# Designing a nanobody against ribosomal protein bL17

The target is large ribosomal subunit protein bL17 from the PVC group.

Target sequence: MRHKRIAKKFGRSTSHRKALMSSLVTNLIINSSIKTTLPKAKQARRDAEKMVTLARKGTLAARRLAASRLQSPAAVRILFDSVVPAMEGRPGGYTRIYKLGHRTGDGAEMCLLQWVVTPKKPEASAEKAAPEAESEKKA

Starting nanobody, numbered sequentially like the target: QVQLVESGGGLVQAGDSLRLSCAASGRTDSIDTMGWFRQAPGKERERVASISLADGSPDYADSVKGRFTISRDNAKRTLYLQMNTLKPEDTAVYYCAALAGYFGAYWGQGTQVTVSS

Folding the sequences together gives this model.
Amino acid sequence: MRHKRIAKKFGRSTSHRKALMSSLVTNLIINSSIKTTLPKAKQARRDAEKMVTLARKGTLAARRLAASRLQSPAAVRILFDSVVPAMEGRPGGYTRIYKLGHRTGDGAEMCLLQWVVTPKKPEASAEKAAPEAESEKKA
Amino acid sequence: QVQLVESGGGLVQAGDSLRLSCAASGRTDSIDTMGWFRQAPGKERERVASISLADGSPDYADSVKGRFTISRDNAKRTLYLQMNTLKPEDTAVYYCAALAGYFGAYWGQGTQVTVSS
């Protein structure tokens, strides 16, 4: 059942939604896919695609901003070093939603949110990188 | 890590049957759901059928109910899709998928099914 907010302060609800969306986007970046409900997937799609657009700038300022919005340093690295290169040549539309049907029990419409092109997964040794650009691309 | 290999696709006539197979290998213990998806030219990939590995219950897209049957041979780690009464609109690349929890999603390379009228 979707929780409806009634008579609550906007600030508290907004912070909770931002934290939830940040978590979903962080996990999408780290795992390349997430299974969630359709409404959550649609919002996470918007936020994830904004993150890709930000990261395509390739600047230190963009990396710093991405780091402030994502919950994991590994996600920032994966975003810039794996996800962005996989999206080369695309003007937009970086994600896809695959409907999975309704979950038993509550009947929520479940779906899979994924990148349209599967990024290369970083190798285990990539977490320590000397020259950032070159070491990160090994992943 | 899970590897999925589809087989059994081909060219058939409307009304024919085909049986697709998907062999799963690697770390299959965490898989909780398997399914078949398809993608026709110019269309988005859509779910055809899925099966829960917890209780074996299947779920079908409305467009294939009564014609397709999903099943699994746990001993062989193989997922099947029996497709009966095939129609030209069933023409697509068919993909096997395995889902593990909230974050694991594995796809096969796909097998082409073409149904001519």

All structures and outcomes here are computed rather than measured, so real binding may differ.

## 1. p.Leu99Ile

With p.Leu99Ile in CDR3, the nanobody is much more likely to bind, by the model. The starting design has no reliable placement, whereas Ile99 rests against target Lys35, Leu100 and Leu112. Isoleucine is the same size as leucine but branches closer to the backbone, which may help shape the loop for this largely nonpolar patch. The replacement is kept.

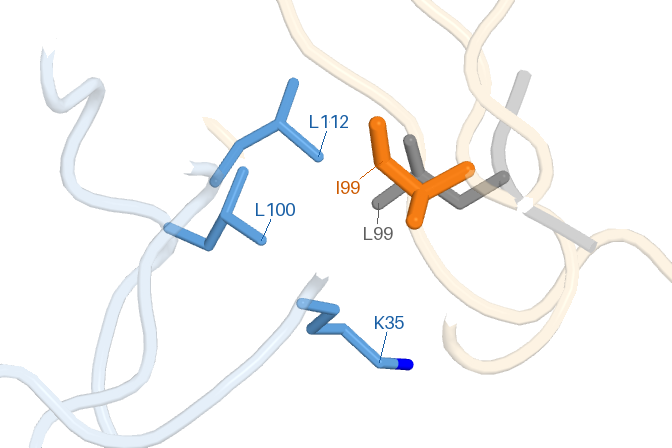
Binder p.Leu99Ile, with the old side chain gray, the new one orange, and target Lys35, Leu100 and Leu112 blue. Each close-up shows one of several predicted models, with close polar atoms joined by dashes; the text follows the consensus of the predictions, so the two can differ.

## 2. p.Phe103Thr

The CDR3 replacement p.Phe103Thr makes predicted binding weaker. Phe103 lies against target Asn27, Asn31 and Ile34. Threonine retains only the Asn31 contact, while its backbone gains a hydrogen bond to target Ser33. The small side chain probably cannot cover the surface that the ring spans, and Phe103 stays.

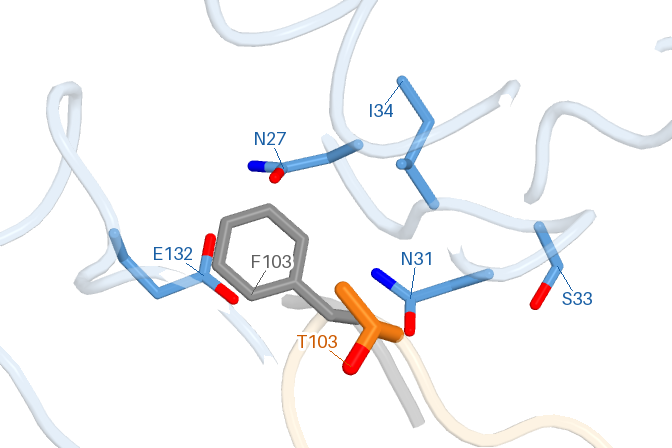
Binder p.Phe103Thr with target Asn27, Asn31, Ser33 and Ile34.

## 3. p.Tyr102Glu

Also in CDR3, p.Tyr102Glu leaves predicted binding essentially unchanged. Tyr102 touches target Lys35 and shares a backbone-to-backbone hydrogen bond with it. Glutamate meets target Leu24 instead, and binder Phe103 loses its packing. New hydrogen bonds may compensate: binder Thr33 and Gly101 bond to target Lys35, and binder Gly104 to target Ser33. The mutant is not carried forward.

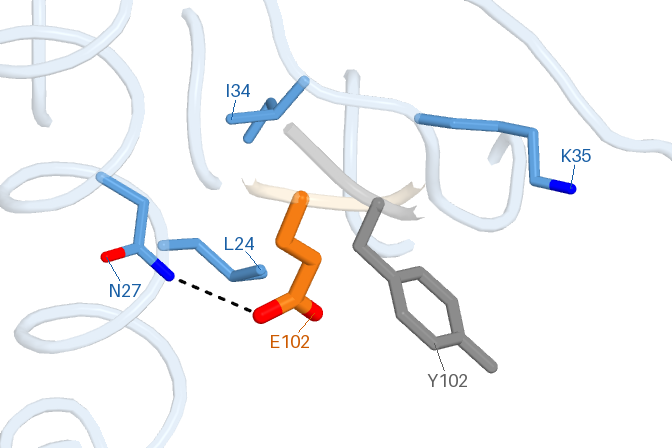
Binder p.Tyr102Glu with target Leu24, Asn27, Ile34 and Lys35.

## 4. p.Tyr102Lys

At the same position, p.Tyr102Lys is computed to be favorable. Lysine preserves the backbone bond to target Lys35 without tyrosine's packing. Elsewhere, binder Asp59 trades contact with target Gly101 for a hydrogen bond to the target His102 backbone. Binder Arg47 loses its bond to target Lys99, and binder Trp107 stops packing against target Gln114. These mixed changes do not clearly explain the gain, but this becomes the best design so far.

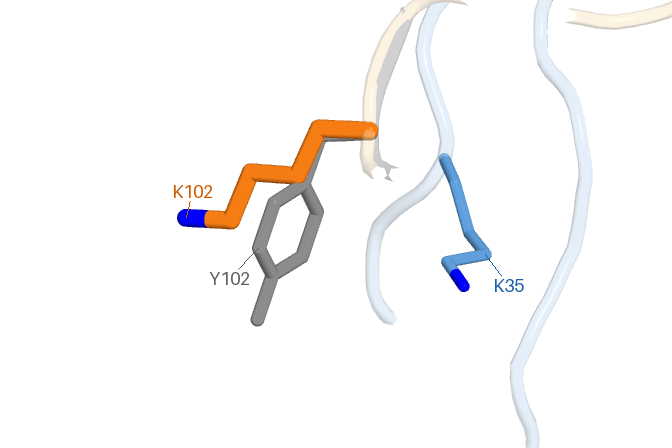
Binder p.Tyr102Lys with target Lys35.

## 5. p.Asp59Asn

The modelled interaction gets weaker with p.Asp59Asn in CDR2. Aspartate hydrogen-bonds to the backbone of target His102, while asparagine only grazes target Leu100 and Gly101. The side chains are similar in size, so the charged carboxylate may simply be the better hydrogen-bond acceptor here. Asp59 is retained.

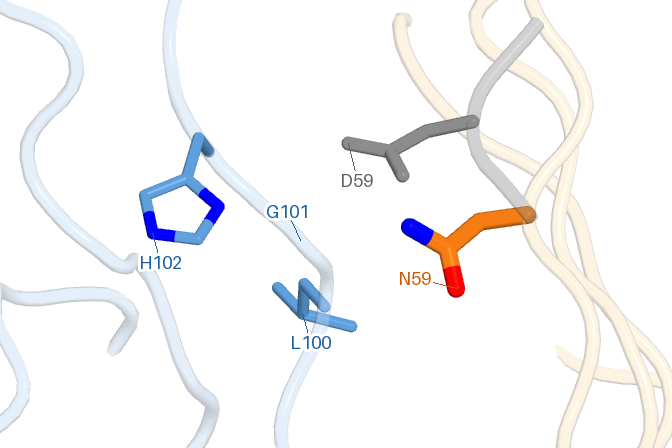
Binder p.Asp59Asn with target Leu100, Gly101 and His102.

## 6. p.Lys102Met

The CDR3 mutant p.Lys102Met is expected to be a weaker binder. Methionine contacts target Leu24, its backbone no longer pairs with target Lys35, and the nanobody shifts. Binder Phe103 leaves target Asn27 and Asn31, and binder Asp59 loses its bond to target His102.

New contacts, including a hydrogen bond from binder Thr33 to target Lys35, apparently fall short of compensating. As with glutamate, reaching toward target Leu24 coincides with poorer packing of the neighboring ring. Lys102 stays.

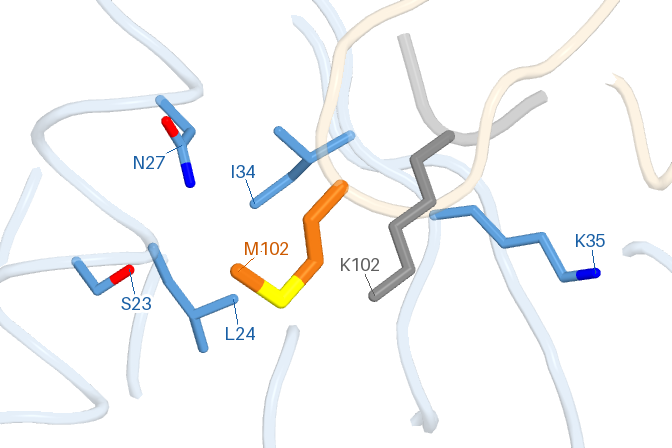
Binder p.Lys102Met with target Ser23, Leu24, Asn27, Ile34 and Lys35.

## 7. p.Phe103Asn

By the model, p.Phe103Asn in CDR3 makes the nanobody far less likely to bind. Phenylalanine covers target Asn27, Asn31 and Ile34, but the mutant cannot be placed with confidence, so its contacts are unknown. A small polar amide is plausibly a poor substitute for a broad aromatic face. The mutant is dropped.

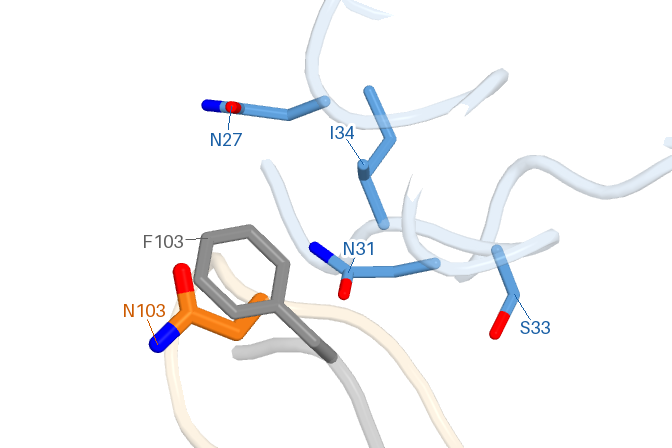
Binder p.Phe103Asn with target Asn27, Asn31, Ser33 and Ile34.

## 8. p.Ala105Gln

Further along CDR3, p.Ala105Gln is computed to be strongly unfavorable. Alanine's methyl group sits against target Leu112, whereas glutamine touches and hydrogen-bonds to target Ser33. Binder Trp107 loses its bond to target Gln114, although binder Arg47 and Asp59 regain earlier contacts. The compact nonpolar fit seems to be worth more than the added polar contacts, and Ala105 remains.

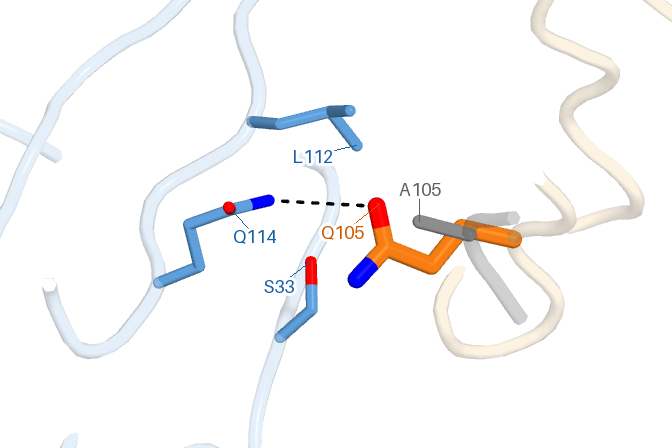
Binder p.Ala105Gln with target Ser33, Leu112 and Gln114.

## 9. p.Gly101Tyr

Predicted binding is much weaker with p.Gly101Tyr in CDR3. Binder Gly101 makes only glancing contact with target Lys35, yet the mutant has no dependable bound arrangement. There may be no room for a ring, or the loop may need backbone angles that glycine adopts most easily. Glycine is kept.

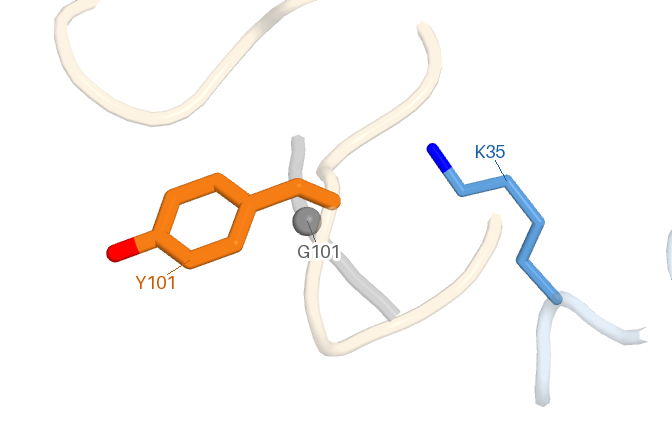
Binder p.Gly101Tyr laid onto the earlier design's pose, with target Lys35.

## 10. p.Asp32Glu

In CDR1, p.Asp32Glu weakens the modelled interaction. Both acids form a salt bridge with target Lys35, but in the mutant binder Ile99 no longer rests against that lysine. The extra methylene may hold the lysine in a different position, preserving the charge pair at the expense of packing. Asp32 stays.

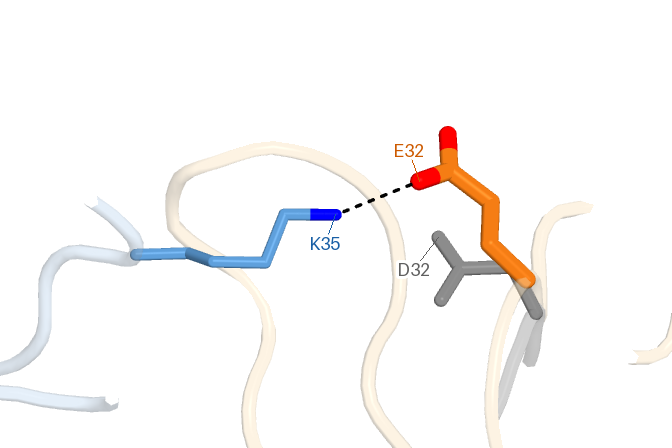
Binder p.Asp32Glu with target Lys35.

## 11. p.Ser50Tyr

The CDR2 mutant p.Ser50Tyr is less likely to bind, by the model. Like serine, tyrosine hydrogen-bonds to the backbone of target Leu100, and it adds packing against that residue. However, binder Asp59 loses its bond to target His102, perhaps because the bulky ring alters the local spacing. The replacement is set aside.

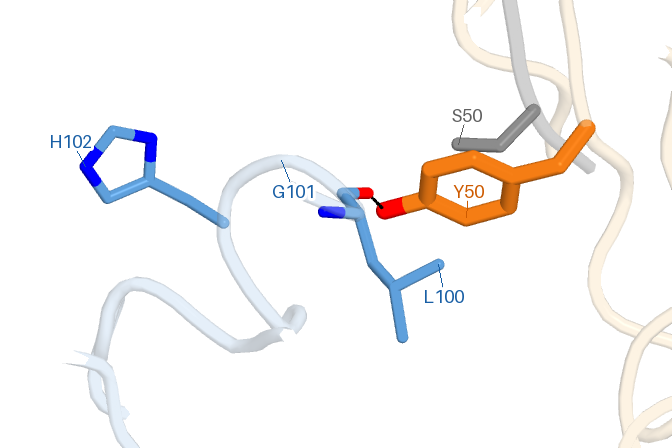
Binder p.Ser50Tyr with target Leu100, Gly101 and His102.

## 12. p.Thr33Ile

With p.Thr33Ile in CDR1, the nanobody is expected to be a stronger binder. Threonine has no persistent target contact, while isoleucine settles against target Leu100. It keeps threonine's branching but replaces the hydroxyl with an ethyl group, which probably suits the leucine.

Binder Asp59 also gains packing with target Gly101 and a hydrogen bond to target His102, and the binder Phe103 backbone bonds to target Ser33. This is now the best design so far.

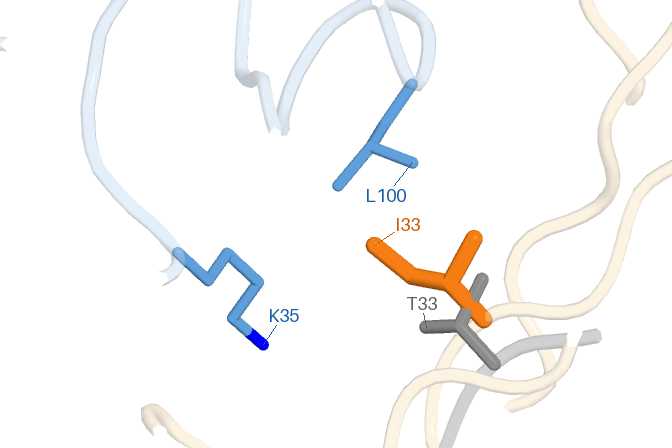
Binder p.Thr33Ile with target Lys35 and Leu100.

## 13. p.Ser52Tyr

The CDR2 replacement p.Ser52Tyr is computed to be roughly neutral. Serine makes no lasting contact, and tyrosine reaches target His102 and Arg103. The contacts do not explain why this extra packing brings no benefit. Ser52 is retained.

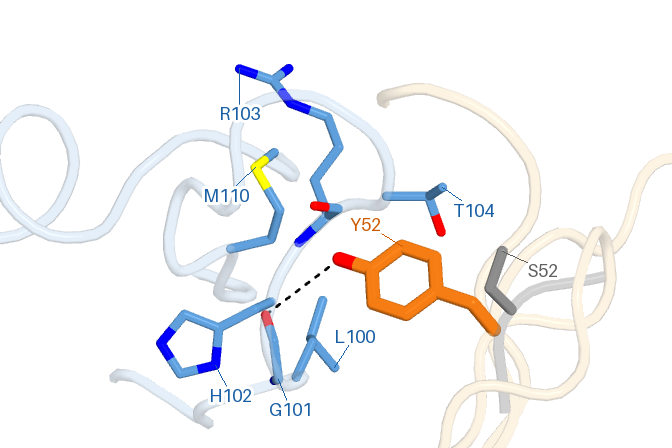
Binder p.Ser52Tyr with target Leu100, Gly101, His102, Arg103, Thr104 and Met110.

## 14. p.Lys102Arg and p.Gly104Lys

Made together in CDR3, p.Lys102Arg and p.Gly104Lys give stronger predicted binding. Arg102 keeps the backbone bond to target Lys35, and Lys104 just brushes target Ser33, where glycine had no consistent contact. Such small contact changes explain little, though loop stiffness or charge could contribute. Neither replacement is tested alone, so the credit belongs to the pair, and both are carried forward.

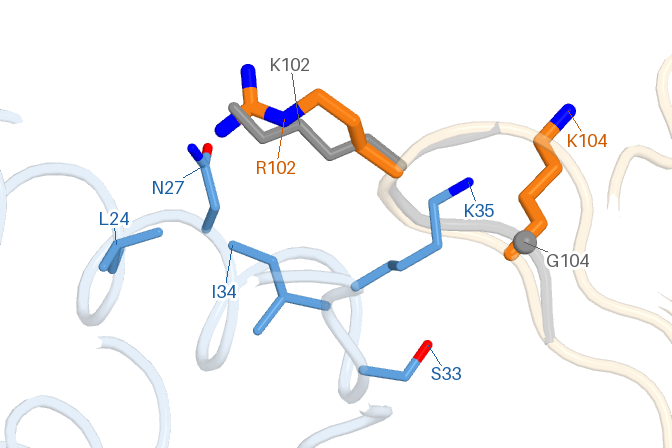
Binder p.Lys102Arg and p.Gly104Lys with target Leu24, Asn27, Ser33, Ile34 and Lys35.

## 15. p.Phe103Leu

The modelled interaction gets much weaker with p.Phe103Leu in CDR3. Leucine still touches target Asn27 and Asn31 and keeps the backbone bond to target Ser33, but loses target Ile34. A salt bridge appears between binder Glu44 and target Arg96 without rescuing the mutant.

The ring's reach to Ile34 probably matters, though this does not explain why threonine, in an earlier design, loses more packing at a smaller cost. Phe103 stays.

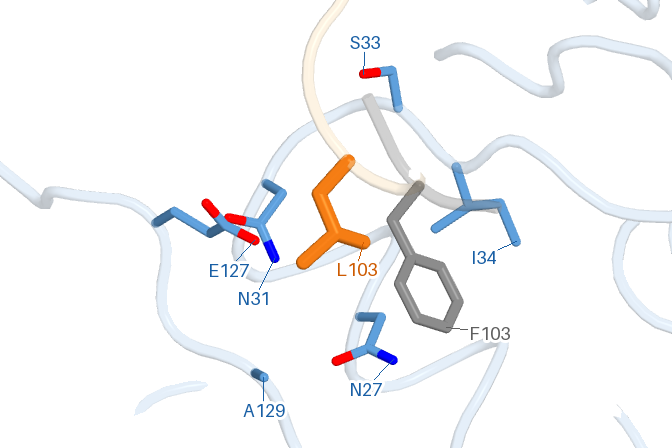
Binder p.Phe103Leu with target Asn27, Asn31, Ser33 and Ile34.

## The resulting design and what the target wants

The best design overall is mutant 14, which carries p.Thr33Ile, p.Leu99Ile, p.Tyr102Arg and p.Gly104Lys relative to the start. Its interface is confidently modelled, and its predicted binding is far stronger than the starting nanobody's.

Final sequence: QVQLVESGGGLVQAGDSLRLSCAASGRTDSIDIMGWFRQAPGKERERVASISLADGSPDYADSVKGRFTISRDNAKRTLYLQMNTLKPEDTAVYYCAAIAGRFKAYWGQGTQVTVSS

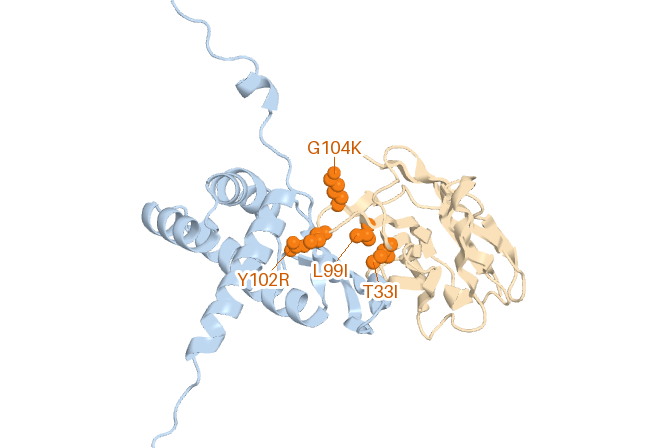
The final complex, with the target pale blue, the binder pale orange and side chains that differ from the start as orange spheres.

The predictions favor compact nonpolar side chains against target Leu100 and Leu112: isoleucine at binder positions 33 and 99, and alanine at 105. They also favor the aromatic ring of binder Phe103 across target Asn27, Asn31 and Ile34. Framework residues Phe37, Arg45 and Trp107 lie against target Tyr98, although no mutant tests them.

Around target Lys35, the preferred binder residues are a short acid, Asp32, for the salt bridge, and Gly101 and a basic residue at 102, both bonding through their backbones. Arginine there is supported only together with Lys104. In CDR2, the predictions favor small Ser50 and charged Asp59, which hydrogen-bond to target Leu100 and His102, respectively.

They argue against shrinking binder Phe103, lengthening Asp32, neutralizing Asp59, putting methionine at 102, or adding bulk at 50, 101 or 105. Several of these replacements gain a contact while disturbing others, so judge each one by its modelled effect on the whole interface.